# Replacements in a minibinder against the Tat pathway signal protein

The target was the Tat pathway signal protein from Alphaproteobacteria.

Target sequence: MHTLRLSRKSLISLAVAAALAAPLASASPTAIGRYKDWSVFTDTANGETICYAATQATDKAPRAADHGDVWFYVTNWKSGRARNQPSMKVGYELREDLAPKASVGRSSWALFGVGREAFADDSDDSRIVSALRKGSELRVEAVSKRNTQVAYHFSLSGSAAAIDKASAICR

Starting binder sequence: MNYEELSKELLEVLKDFSPEFKERVEKYKKENVEKMESEAIKAKRLRRIIFILKKIAAFKSEDELIELIKK

Predicted starting complex, target first:
């Protein structure tokens, strides 16, 4: 039976691995390094390299709510499609008609929530990232689709080094 | 930006996606967005679609993007 040689390797690999709609991302990210409270990763999406600095929320309010994983990112595309793009991802759906608010020290910006993610207007990206590099703590306030008011804090310890590393890799 | 200007921007953004995906987005626009109550609501919906495609697309499959667009 010649199918056994092809079917063991090809059928299992092709049927299972290719059919797993597992990757919401195109491939598993590669960890590059840790910079205090921030980490740097690379990944491949649609044949294109992305490089990002990331940190998890250090404090999540209200404590009783199921926030899921809460991450803040600064992302680069090697193509230049986006450079130092800040964003947040949460474990729940955001209420899109109530803009999240990002704050660093005395500066604040409205974000735009879509699904489980929040982004800034393009005109604010560079100012937000400059504040992330210089500040000590980022606060993000948001409202879930279930009308829960939430607040997250992120350490900015190591942010400048991580952001610069990610930018350099995707230069 | 008014609806006409946003429609032009949407076409520009869609150049980076497959022809099939472009057709799916244009179908949704024609069948759903164009039926919304006011020009302001239609424009807000197009702005949301453009934002998704410009800011989020890197992290999502085309099927996932269509689901986000329709929400």
């Amino acid at each position: 039976m010649h199918t056994l040689r092809l079917s063991r390797k090809s059928l299992i690999s092709l049927a299972v691995a290719a059919a797993l709609a597992a990757p919401l991302a195109s491939a598993s990210p590669t960890a590059i390094g840790r910079y205090k409270d921030w980490s740097v990763f690379t990944d491949t999406a649609n044949g294109e390299t992305i490089c990002y600095a990331a940190t998890q929320a250090t404090d999540k309010a209200p404590r009783a709510a199921d926030h899921g994983d809460v991450w803040f990112y600064v992302t680069n595309w090697k193509s230049g499609r986006a450079r130092n793009q800040p964003s947040m991802k949460v474990g729940y759906e955001l209420r899109e008609d109530l803009a999240p608010k990002a704050s660093v020290g005395r500066s604040s910006w409205a974000l735009f929530g879509v699904g489980r993610e929040a982004f800034a207007d393009d005109s604010d990206d560079s100012r937000i990232v400059s504040a992330l590099r210089k500040g000590s703590e980022l606060r993000v306030e948001a409202v879930s689709k279930r009308n829960t008011q939430v607040a997250y804090h992120f350490s900015l310890s190591g942010s400048a080094a991580a952001i610069d590393k990610a930018s350099a890799i995707c230069r | 930006m008014n609806y006409e200007e946003l429609s032009k921007e949407l076409l520009e953004v869609l150049k980076d996606f497959s022809p099939e995906f472009k057709e799916r987005v244009e179908k949704y626009k024609k069948e759903n967005v164009e039926k919304m109550e006011s020009e302001a609501i239609k424009a807000k919906r197009l702005r949301r679609i453009i934002f998704i495609l410009k800011k989020i697309a890197a992290f999502k499959s085309e099927d996932e993007l269509i689901e986000l667009i329709k929400k």

All structures and effects on binding described here were predicted by computation, and none was measured.

## D16H

Replacing D16 in the binder's first helix with histidine was predicted to be harmless, with no real gain. Neither side chain kept a steady contact with the target, so removing the negative charge probably changed little at the interface. The starting design remained the baseline, the best design so far and the one from which each mutant was made.

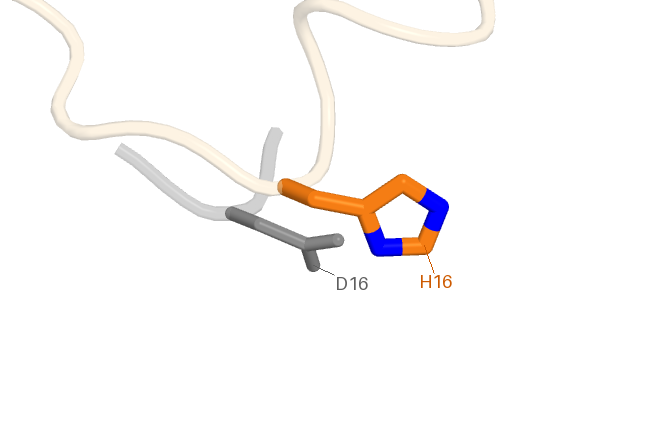
D16H, with the old side chain gray and the new one orange; target residues are blue in close-ups, but none is near enough to be drawn here. Here and below, any dashes link polar atoms that lie close in one sampled model; a bond that most other predictions lack is treated as absent in the text.

## A57S

A57S was predicted to be tolerated, and the baseline stayed as it was. The alanine, in the binder's loop after helix 3, had no lasting contact with the target. Serine added a small hydroxyl group but only grazed the target's R81, apparently too lightly to matter.

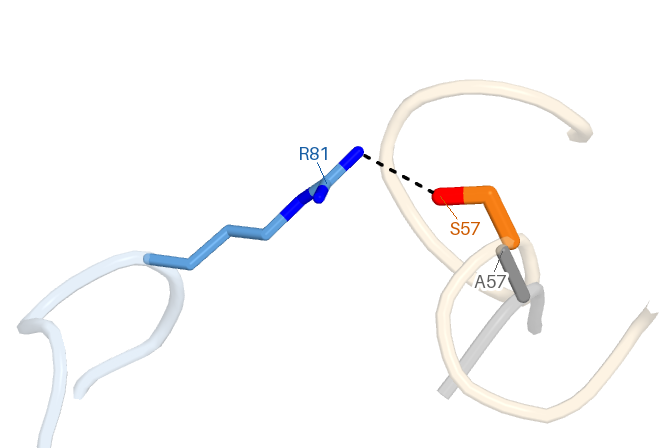
A57S beside the target's R81.

## R48S

The R48S replacement, in binder helix 3, was predicted to be damaging and was dropped. Arginine had formed a salt bridge with E96 in a target loop. Serine is uncharged and much shorter, so loss of that pairing was a plausible cause, although the mutant could not be placed reliably on the target.

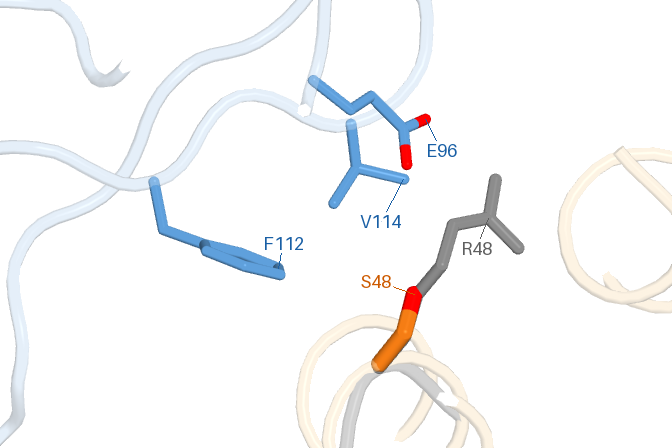
R48S laid onto the earlier design's pose, with target residues E96, F112 and V114.

## I56Y

Tyrosine in place of I56 was predicted to be harmless but no improvement, so isoleucine stayed. From binder helix 3, it had rested against V114 and F119, hydrophobic residues on the target's strands. The mutant's binding arrangement was uncertain, and the contacts therefore did not explain how the larger ring was accommodated.

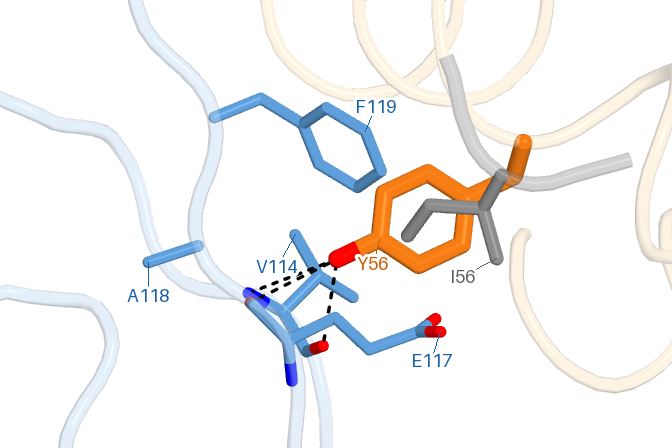
I56Y with the target's V114, E117, A118 and F119.

## K55R

K55R was predicted to be tolerated, leaving the baseline unchanged. In binder helix 3, the lysine had lain against the target's F119, hydrogen-bonded to the backbone of A120 and formed salt bridges with D122 and D125.

Arginine kept the bonds to the target's A120 and D125. It lost the F119 contact and met D122 without a salt bridge, but gained packing and a backbone hydrogen bond with the target's Q85. These gains and losses may have roughly cancelled, with either long, positive side chain suiting the acidic patch.

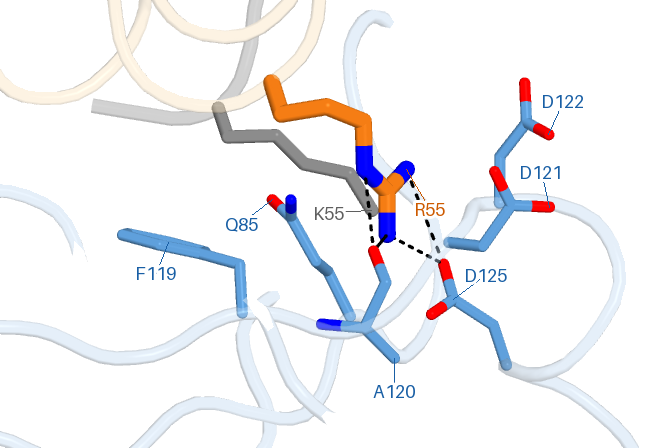
K55R among target residues Q85, F119, A120, D122 and D125.

## F51E

Putting glutamate at F51 was predicted to be harmful, and the phenylalanine was retained. Its ring had projected from binder helix 3 onto the target's F112 and F119. No dependable pose emerged for the mutant, but a carboxylate, which is costly to take out of water, was probably a poor partner for this aromatic surface.

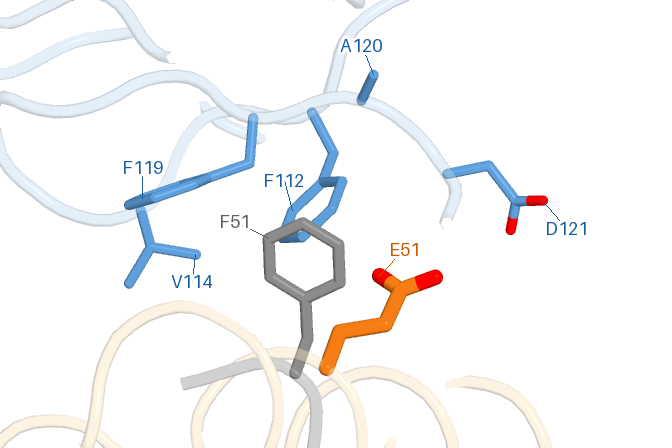
F51E with target residues including F112, V114 and F119.

## F59K

The F59K replacement was predicted to be tolerated, without displacing the baseline. Phenylalanine in the binder's loop had touched the target's T75, whereas lysine formed a salt bridge with the target's E117. Meanwhile the binder's K60 lost its own bridge to E117. One lysine had in effect taken its neighbor's partner, which may explain why nothing was gained.

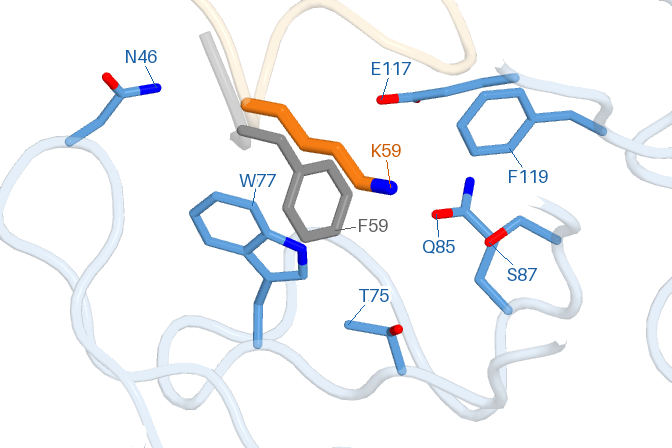
F59K and nearby target residues, including T75, W77 and E117.

## A58K

Lysine at binder loop position 58 was predicted to be harmless, but it brought no advantage and was not kept. Alanine had sat against the target's W77, while lysine lay against the target's R81 and A82 instead. The long, flexible side chain seemed to find enough alternative contact to offset leaving the tryptophan.

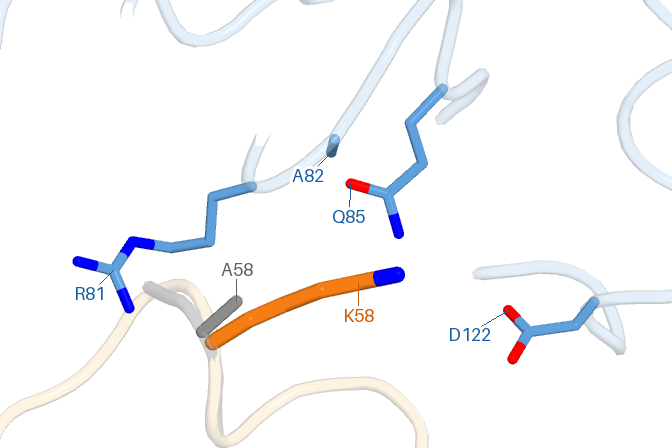
A58K, with the old binder laid onto the new pose, near target residues R81, A82, Q85 and D122.

## K54Y

K54Y was predicted to be damaging and was set aside. The lysine, in binder helix 3, had paired with D122 on a target helix. Tyrosine could not supply that positive charge, a likely reason for the setback, though the modelled complex was too uncertain to show what the ring did instead.

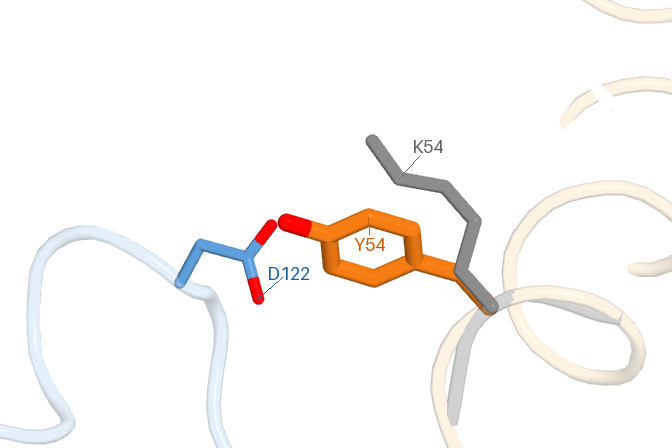
K54Y laid onto the earlier design's pose, next to the target's D122.

## I56A

Trimming I56 to alanine was predicted to be strongly advantageous, and this mutant became the baseline. Isoleucine had contacted the target's V114 and F119, and alanine kept only F119. Elsewhere, the binder's F59 gained a contact with the target's Y52.

A smaller side chain at the end of helix 3 may have let the adjoining loop settle more favorably against the target's strands. Simple crowding was an incomplete explanation, since the bulkier tyrosine had been no worse than isoleucine. Still, the mutant showed that a residue can give up contact while the predicted interface as a whole improves.

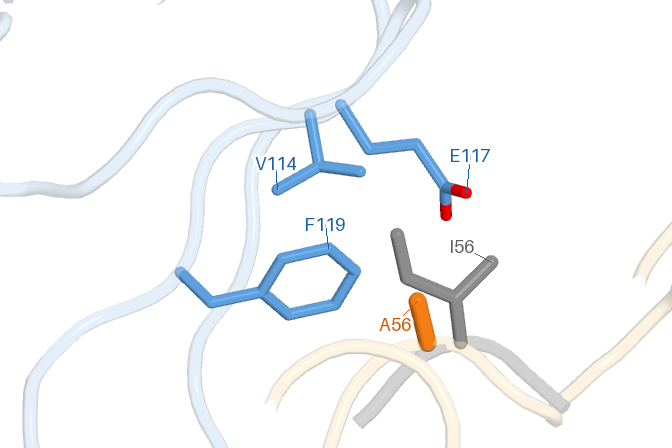
I56A with target residues V114, E117 and F119.

## A58E

On the I56A baseline, A58E was predicted to be severely harmful, so alanine stayed. Its methyl group had rested on the target's W77, and with glutamate the binder had no well-defined placement. Pressing a negative charge against that ring was probably unfavorable. Lysine had been tolerated here, but it carried the opposite charge and was tried before I56A.

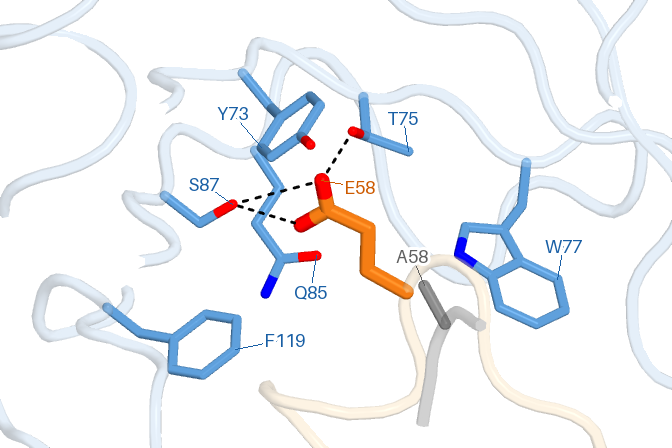
A58E with target residues including Y73, T75, W77 and F119.

## D16H with I56A present

This time D16H was predicted to be helpful, making D16H/I56A the baseline. Aspartate still had no stable contact, but histidine now leaned against R81 in a target loop. An imidazole ring can pack well against arginine's flat guanidinium group, and the added contact plausibly accounted for the gain. The same replacement had made no appreciable difference in the starting design, so I56A may have brought binder helix 1 within reach of R81.

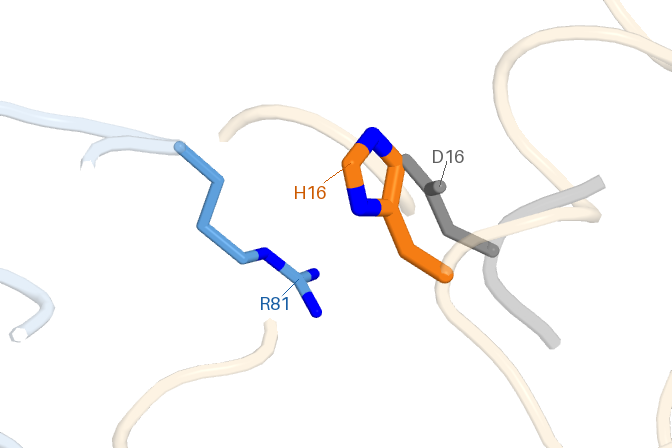
D16H beside the target's R81.

## I52L

The conservative replacement I52L was predicted to be damaging and was not carried forward. Both side chains reached the target's V114 from binder helix 3, but with leucine present, the neighboring F51 of the binder lost its own contact with V114. The two isomers differ in where they branch, so the shape of isoleucine probably helped both binder residues fit around the valine.

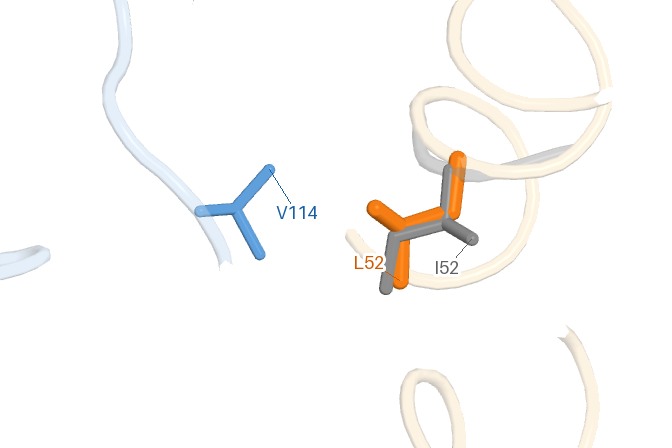
I52L next to the target's V114.

## H16E

Exchanging the binder's H16 for glutamate was predicted to be harmful, and histidine was kept. The ring had nestled against the target's R81, which glutamate merely brushed. Despite the opposite charges, no salt bridge appeared. Together with the aspartate result, this suggested that the position gained more from a ring that could pack than from an acidic group.

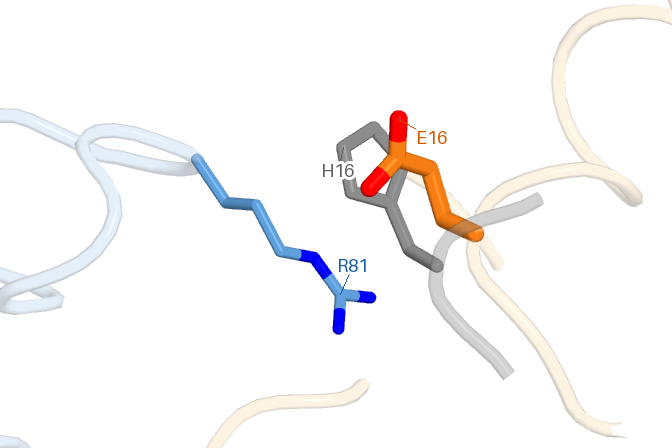
H16E with the target's R81.

## F59K with D16H/I56A present

On this baseline, F59K was predicted to be damaging and was rejected. The binder's phenylalanine now lay against the target's Y52 and Y73. Lysine kept Y52 and reached the target's I50, but lost Y73 and formed no salt bridge. The replacement had been tolerated when F59 touched only the target's T75, so the ring seemed to have become more valuable once it had aromatic partners.

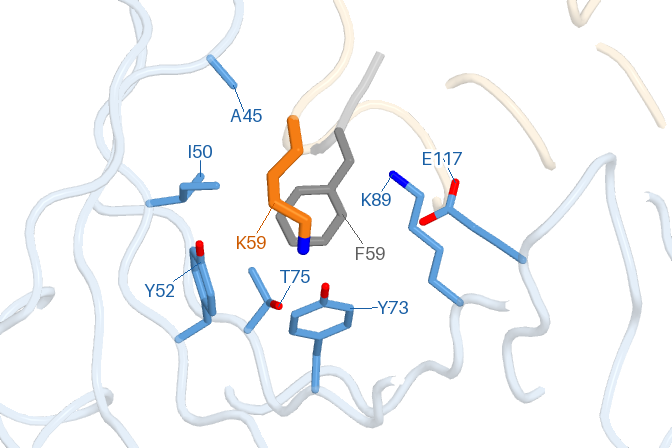
F59K amid target residues including I50, Y52, Y73 and E117.

## F59I

Isoleucine at the same binder loop position was predicted to be very harmful, and F59 stayed. The new side chain contacted the target's E117 and F119 instead of Y52 and Y73. Hydrophobicity alone was apparently insufficient. The short, branched isoleucine may have lacked the reach for the tyrosines, whereas the longer lysine had at least held on to Y52.

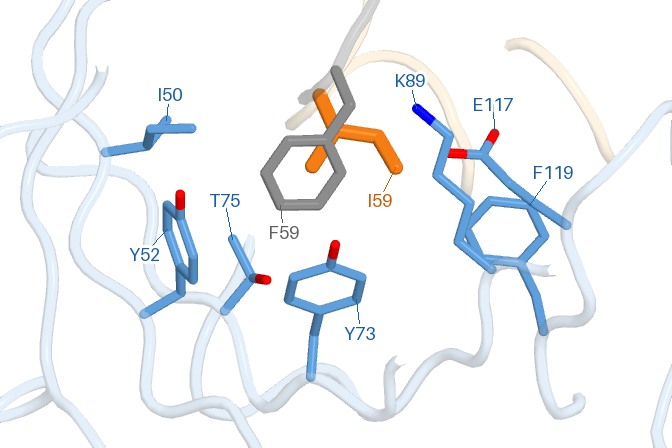
F59I with target residues including Y52, Y73, E117 and F119.

## R48Y

R48Y was predicted to be harmful, leaving the baseline in place. The binder's arginine had formed a salt bridge with the target's E96, while tyrosine made only glancing contact with E96 and V114. Both a small and a large neutral side chain had now fared worse here, which pointed to the positive charge as the useful feature.

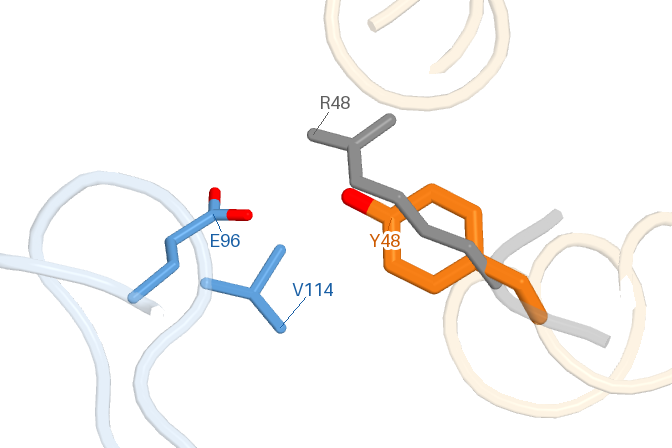
R48Y near the target's E96 and V114.

## A58L

The A58L replacement was predicted to be highly damaging and was discarded. Leucine still touched the target's W77, as alanine had, but the binder's H16, A57 and F59 lost their contacts with the target's R81, W77 and Y52, respectively. The extra bulk probably propped the binder away from the surface. Lysine may have avoided a similar penalty in the starting design by moving off W77 in an interface not yet reshaped by I56A.

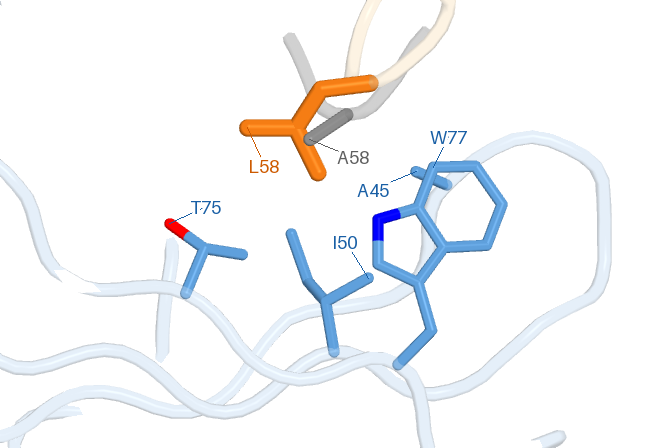
A58L with target residues A45, I50, T75 and W77.

## D16H/I56A and what the target wants from a binder

The best design overall was D16H/I56A. Together these replacements were predicted to be strongly advantageous over the start, and the interface was modelled with confidence.

Final binder sequence: MNYEELSKELLEVLKHFSPEFKERVEKYKKENVEKMESEAIKAKRLRRIIFILKKAAAFKSEDELIELIKK

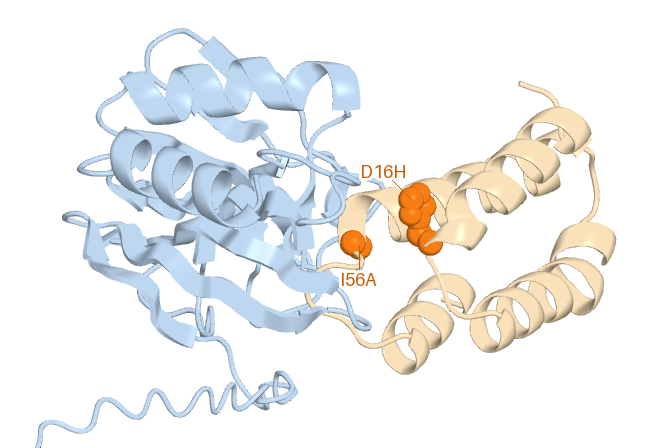
The whole final complex, with the target pale blue, the binder pale orange and the D16H and I56A side chains as orange spheres.

The predictions favored a hydrophobic face on binder helix 3, fitted to the target's F112, V114 and F119. That meant an aromatic ring at binder position 51, isoleucine rather than leucine at 52, and a small alanine at 56. The binder's L68 also lay against the target's V114 but was never varied.

Around that face, they favored positive side chains opposite the target's acids: binder R48 against E96, K54 against D122, and K55 against D122 and D125. Arginine was tolerated at 55 in the starting design. The binder's K60 and K71 paired with the target's E117 and E93, though neither was tested by replacement.

In the binder's loop, the preferred residues were alanine at 58, against the target's W77, and phenylalanine at 59, against Y52 and Y73. With A56 in place, histidine at binder position 16 added a useful contact with the target's R81.

The predictions argued against neutral replacements at binder positions 48 and 54, acidic residues at 16, 51 and 58, leucine's bulk at 58, and loss of the ring at 59. They also favored rechecking harmless replacements whenever the baseline changes, since D16H later became helpful and F59K harmful.